Researcher: The target is aminodeoxychorismate lyase: MWWIDGKAEQYLPVSDRSIQFGDGCFTTSRVVNGRIVWLDRHIRRLQQAAEKLLLPDPGWQQLSDEMQQAAEGRVDGVVKAIISRGNGGRGYSPAGCDKPVRIVMQAAYPQHYVQWRQDGIRLALSPVSLAQSAWLAGIKHLNRLEQVFIRMHLEQSGADEALVLDTSGALVECCAANLFWRKGKRVFTPDVSLAGVDGVARRHIMALLSASAYELHVVTEPLETLADADEVLVCNALMPVIPVNQAHIWCYRSRELYDCLSPNCES

The starting nanobody, numbered sequentially along its chain, is: EVKLVESGGGLVQPGGSLRLSCAASGSISDFKIIGWYRQTPGKQRDLVADILPGDRKLYGDSVKGRFTISRDNTKNTVYLQMNSLKPEDTAVYYCYGLAVFSPRYWGQGTQVTVSS

Computed backbone of the complex, before any changes:
Amino acid sequence: MWWIDGKAEQYLPVSDRSIQFGDGCFTTSRVVNGRIVWLDRHIRRLQQAAEKLLLPDPGWQQLSDEMQQAAEGRVDGVVKAIISRGNGGRGYSPAGCDKPVRIVMQAAYPQHYVQWRQDGIRLALSPVSLAQSAWLAGIKHLNRLEQVFIRMHLEQSGADEALVLDTSGALVECCAANLFWRKGKRVFTPDVSLAGVDGVARRHIMALLSASAYELHVVTEPLETLADADEVLVCNALMPVIPVNQAHIWCYRSRELYDCLSPNCES
Amino acid sequence: EVKLVESGGGLVQPGGSLRLSCAASGSISDFKIIGWYRQTPGKQRDLVADILPGDRKLYGDSVKGRFTISRDNTKNTVYLQMNSLKPEDTAVYYCYGLAVFSPRYWGQGTQVTVSS
């Protein structure tokens, strides 16, 4: 089911800049018992993205209400929100585009995440690297062709998710998830200031860790840092956190950090 | 399009050595990742060793220090030098390659048997 600017609708003009240029941003949220988990954080992430993309205010309260209405009556589900700059401009110029478009959709919850939380997952290594962009890094914008190719290769690998590097060779994230690893009491997550997405679950886990006995480190590290990690986790707004049994060539058995974080990542 | 053909498998005694070769019918310089898996009967395939961009080489814990991966782009061949072989190294060894715009490529496999 789709809504555009609060109306049931599934058609968008071909001139919309989301189609022409990927000119917009999005978020994907989890529904539990008719409510969106971390709704205020999803809205705040979209606001931060819109500020960096210089998108006009699309009606943030209206978007929040529309997302919550899409969640009502559902026990489990997904609500996705997209902000498009809308129609107008000339070529790349967005001049005169002052009416952004709100797009909301509901979908089924990915049931395989239930099993993954119980059993753990395997991560392949993606052959597709993320371009670095200090301007766009951290933002969940609509230019996702790299992730499409990462996903295509992942599906051929037989693994559940994929480790993703940037073009400098630094470990950044997964196809649709952020990454954490632990060495003793130190917990690490990649810096996403040059590539990757600053996920809502990532921010939540970082806050939990800052209030814990673990030492949180935001780092730029090569893939090989995982060779001596005790534990690896992935996270996104839907998972919300999943233990990793194998990352590329390295295997992990500890669930110490997972057991600590998992109860505090549920709605 | 590109075919990968393994050779060099066989029977060897514990402590012995073998050198596996994987010849490609096209250029291996187009692969972002190229390397070796192995599979023992009744078990999942294990990643043994591979070569990443920048000629970075990774090895599984059970083979590190004993196996050496290399490639020769002019011969379109990747090699796995296996030293100090153990009975638990007995498996079918598969060459594999990953390119950005192509499916994952697999060879047909070559049997390595380490038996006293």

Modeller: Every structure and binding change here is computed, and none is confirmed by measurement.

Researcher: In the binder, I33 in CDR1 rests on target L125 and P127, D50 in CDR2 hydrogen-bonds to target H248, and F101 in CDR3 lies against target F149. Do I33S, D50Q and F101Q together leave affinity intact?

Modeller: No, predicted affinity drops sharply, and no reliable pose emerges. Two hydrophobic side chains turn polar while a hydrogen-bonding partner changes, so the blame can't be assigned to any one mutation.

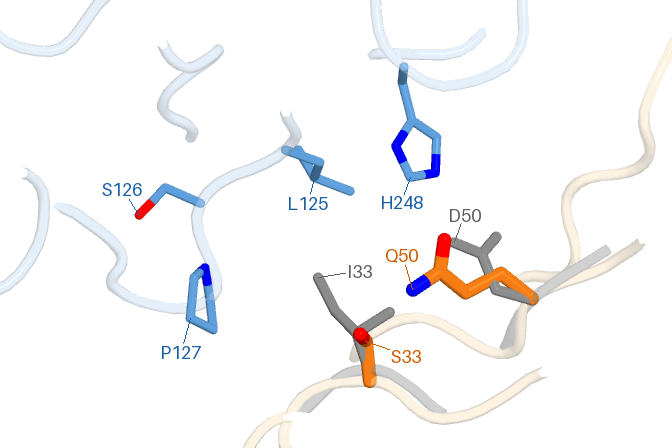
Binder I33S and D50Q near target L125, P127 and H248, with old side chains gray, new ones orange and target residues blue. Here and below, any dashes link polar atoms that lie close in one sampled model; the text follows the consensus of the predictions, so the two can differ.

Researcher: Binder L58, in CDR2, sits against target E224 and W250. Does the L58F variant bind less well than the starting design?

Modeller: No, it is predicted to bind better. F58 keeps both neighbours and also reaches target H248 and I249, while binder D50 now packs against H248 too. The broad aromatic ring probably covers this patch more fully than leucine. This becomes the working design.

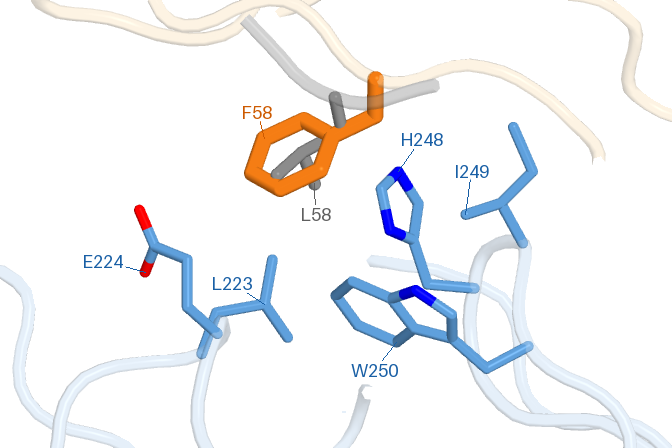
Binder L58F beside target E224, H248, I249 and W250.

Researcher: Also in CDR2, L52 leans on target L125. Does the binder bind better with L52M?

Modeller: No, the prediction is far worse, with no dependable placement on the target. Methionine is still hydrophobic, but longer and more flexible, so leucine's compact, branched shape may matter here.

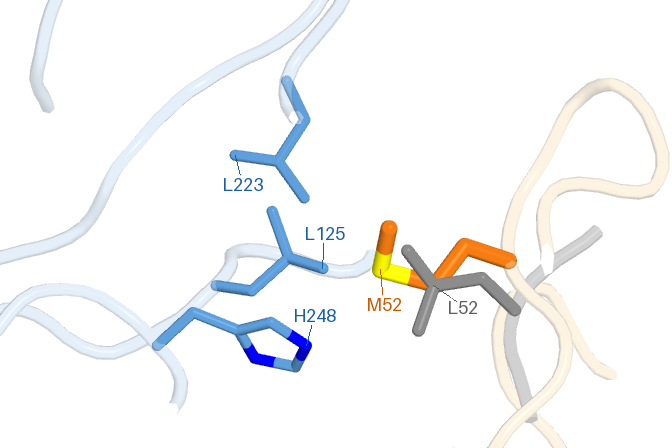
Binder L52M with target L125, L223 and H248.

Researcher: Binder V100, in CDR3, hydrogen-bonds through its backbone to target H153. Is V100W harmful or helpful to the complex?

Modeller: Very harmful in the prediction, which no longer settles on a pose. A backbone bond needs the loop close to the target, and there may be no room for an indole ring.

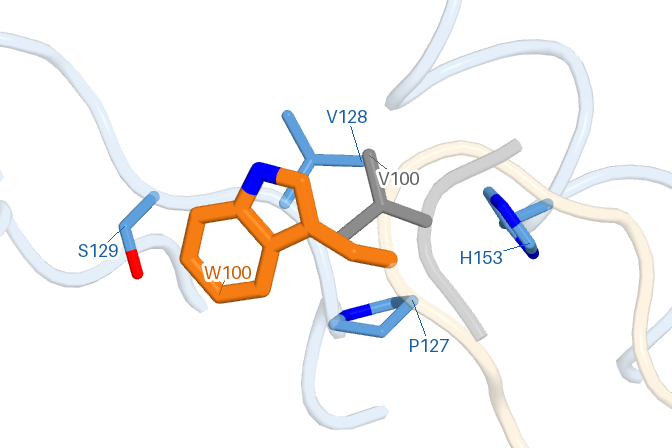
Binder V100W near target P127, V128 and H153.

Researcher: Back to L52 and its contact with target L125. Were the binder to carry L52F, how would it fare against the working design?

Modeller: Likely far worse, again without a trustworthy pose. Since both methionine and phenylalanine fare badly, I infer that this spot selects for shape as well as hydrophobicity.

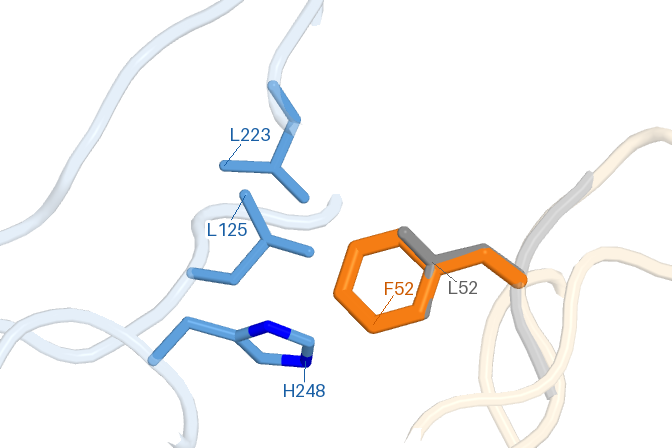
Binder L52F with target L125, L223 and H248.

Researcher: In CDR3, L98 touches target P127 and V100 has its backbone bond to H153. Binder R104 makes a backbone bond to target Q156 and lies against Q156 and S157. Tell me plainly whether combining L98D, V100I and R104S helps or harms binding.

Modeller: It harms predicted binding badly, leaving the pose uncertain. Placing a charged aspartate against the nonpolar proline ring could be costly, but the three mutations aren't separated.

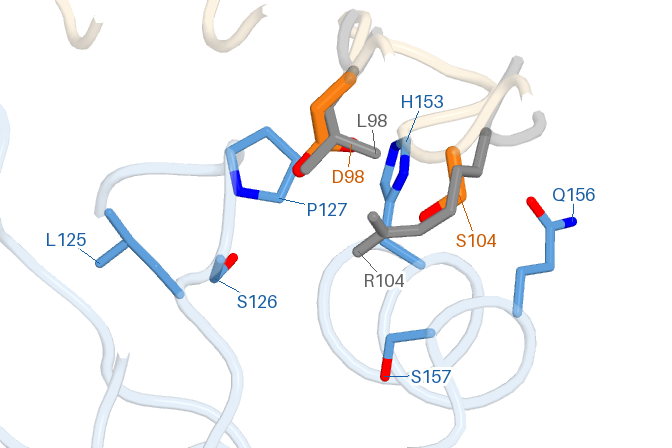
Binder L98D and R104S near target P127, H153, Q156 and S157.

Researcher: In CDR2, R56 forms a salt bridge with target E224, and Y59 grazes target I249. Do R56Y and Y59M, along with V100S at the backbone bond to H153, preserve affinity?

Modeller: No, computed affinity falls steeply, and no convincing complex forms. Tyrosine can't replace arginine's positive charge opposite E224. That is a plausible cause, though the other mutations may contribute.

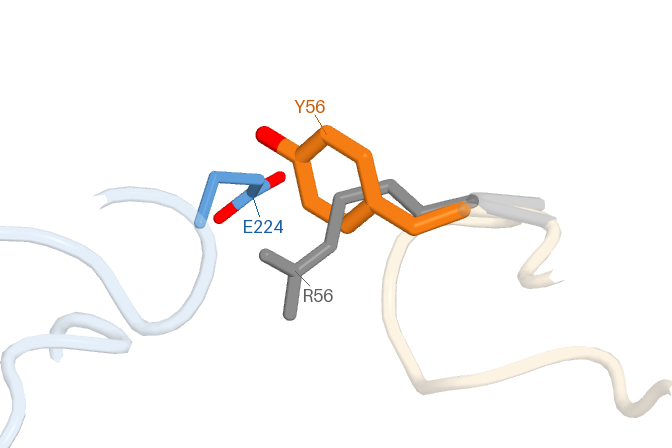
Binder R56Y beside target E224.

Researcher: Binder A99 and V100 both make backbone bonds to target H153, which S102 only brushes. Does a variant with A99M, V100A and S102P bind less well than the working design?

Modeller: No, it is expected to bind better. Both backbone bonds survive, and P102 nestles against target F149, M152 and H153. Proline may supply nonpolar surface for this helix while stiffening CDR3, although the gain belongs to the three mutations together. All three join the working design.

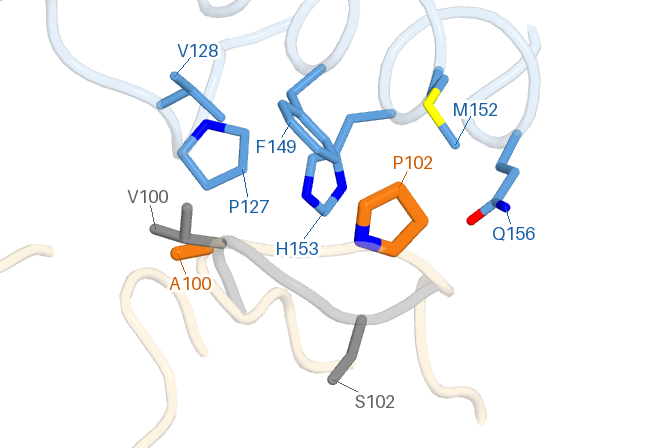
Binder V100A and S102P with target P127, F149, M152 and H153.

Researcher: Binder L98 rests on target P127. Is binding better with L98F?

Modeller: No, it is predicted to be much worse, with no credible pose. The ring may be too large or the wrong shape to sit against P127 without displacing the loop.

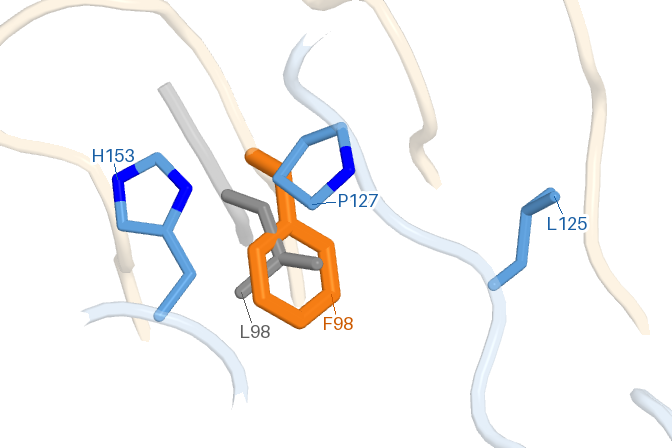
Binder L98F near target L125, P127 and H153.

Researcher: Binder Y59 skims target I249, and P102 contacts F149, M152 and H153. Binder R104 has its backbone bond to Q156 and touches S157. Is the combination of Y59L, P102L and R104L harmful or helpful?

Modeller: Strongly harmful, as modelled. L59 still only skims I249, and L102 keeps M152 and H153 but loses F149. L104 retains the backbone bond and lies against Q156 instead of S157. Losing proline's fit and rigidity might matter, but no mutation is isolated.

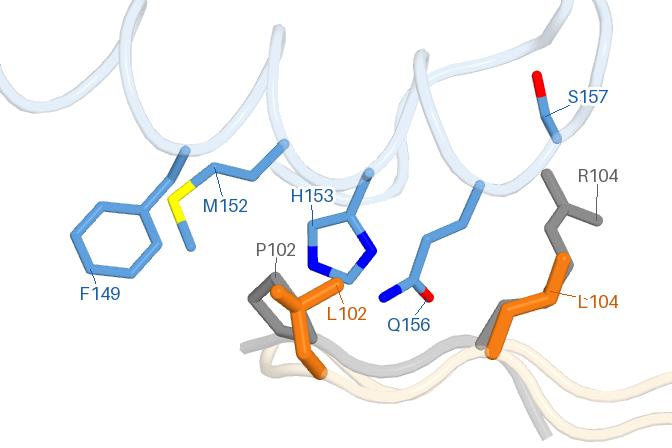
Binder P102L and R104L along target F149, M152, H153, Q156 and S157.

Researcher: Binder F101 lies against target F149. How would an F101L variant fare against the working design?

Modeller: Likely on par. L101 keeps the contact with F149, which suggests that hydrophobic surface is enough without an aromatic ring. The working design keeps F101.

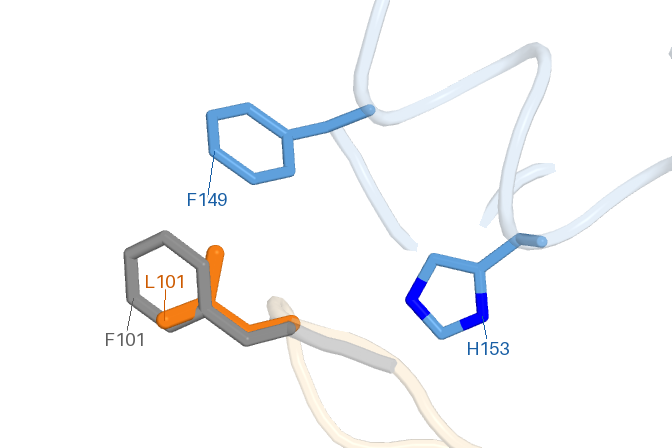
Binder F101L near target F149 and H153.

Researcher: Binder F58 now contacts target L223, E224, H248 and W250. Plainly, does F58A help or harm?

Modeller: It greatly harms predicted binding. A58 makes only glancing contact with target H248, I249 and W250. The order of alanine, leucine and phenylalanine suggests that this position benefits from a side chain large enough to cover the patch.

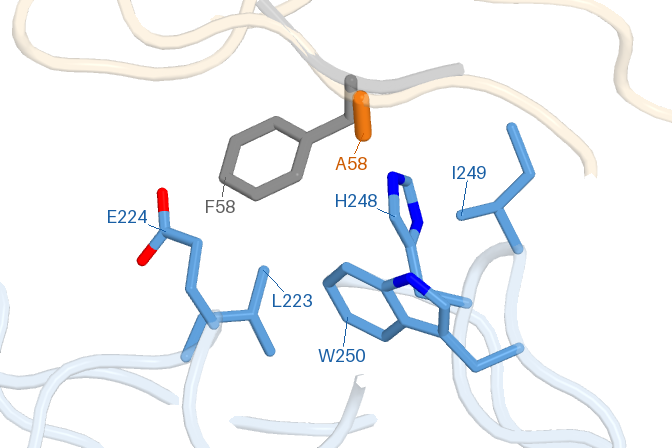
Binder F58A with target L223, E224, H248, I249 and W250.

Researcher: Binder P103, in CDR3, has only slight contact with target H153 and Q156. Does P103S leave affinity intact?

Modeller: No, predicted affinity drops. S103 touches the same residues just as lightly, and binder F101 and P102 even gain backbone bonds to target H153 and Q156, respectively. The contacts don't explain the loss; perhaps proline helps hold the loop's shape.

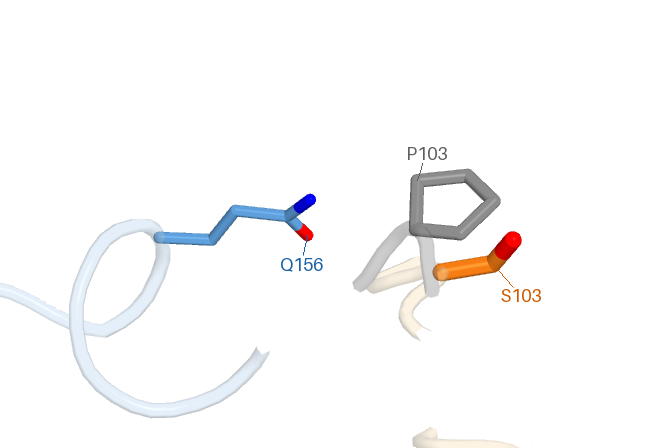
Binder P103S beside target Q156.

Researcher: Binder D50 hydrogen-bonds to target H248. Does the D50S variant bind less well than the working design?

Modeller: Yes, far less well by prediction, and its position on the target is unresolved. Serine is shorter and uncharged, so it probably can't stand in for the carboxylate at the histidine.

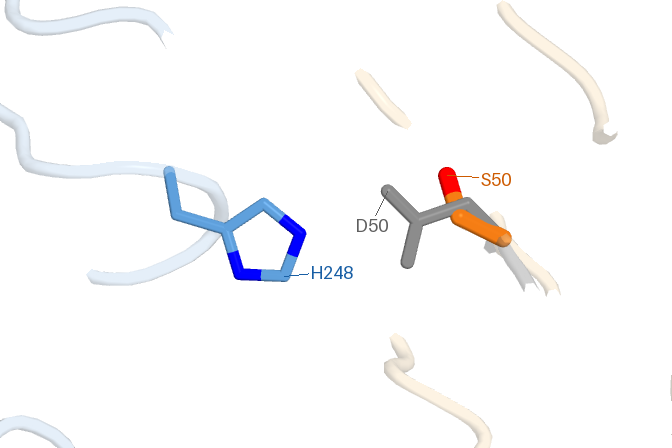
Binder D50S beside target H248.

Researcher: Binder R104 bonds to target Q156 through a backbone hydrogen bond and lies against S157. Does the binder bind better with R104N?

Modeller: Yes, far better in the prediction. N104 keeps the bond to Q156, adds hydrogen bonds to both the backbone and side chain of target H153, and packs against both residues. Binder Q44, in the framework, also gains contact with target R122. The short amide seems well placed to pair with the helix where arginine did not. R104N enters the working design.

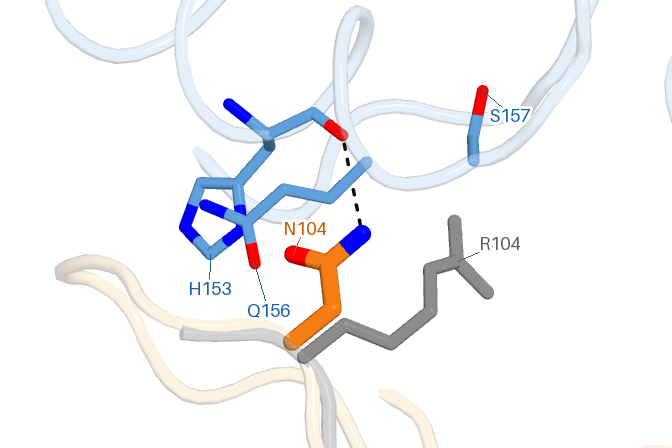
Binder R104N with target H153, Q156 and S157.

Researcher: Which design comes out best overall?

Modeller: The one carrying L58F, A99M, V100A, S102P and R104N. It has a confidently modelled interface and is predicted to bind far better than the start.

Its sequence is: EVKLVESGGGLVQPGGSLRLSCAASGSISDFKIIGWYRQTPGKQRDLVADILPGDRKFYGDSVKGRFTISRDNTKNTVYLQMNSLKPEDTAVYYCYGLMAFPPNYWGQGTQVTVSS

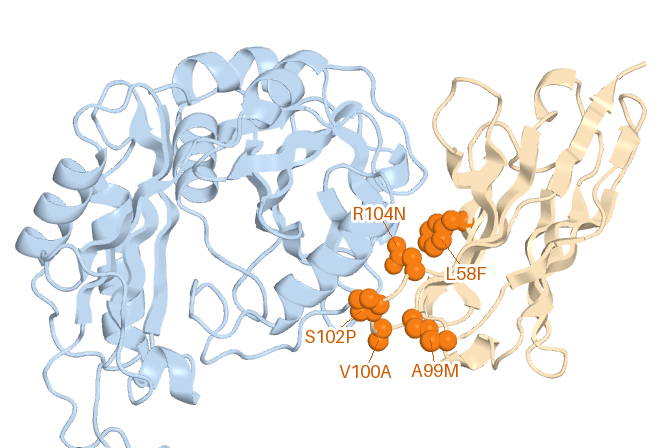
The final complex, with the target pale blue, the binder pale orange and side chains that differ from the start as orange spheres.

Researcher: What does this target want from a binder?

Modeller: Around target E224 and H248 to W250, the predictions favor an aromatic ring at binder position 58 and aspartate at 50. The R56 salt bridge is retained, though never tested alone. Against target L125 and P127, they favor leucines at binder 52 and 98, with I33 alongside.

Along the target helix from F149 to Q156, they favor a CDR3 that makes backbone bonds from 99 and 100 to H153, with phenylalanine or leucine at 101, proline at 103 and asparagine at 104. M99, A100 and P102 are favored as a set.

They disfavor shrinking binder 58 to alanine, serine at 50 or 103, methionine at 52, and bulky aromatics at 52, 98 or 100.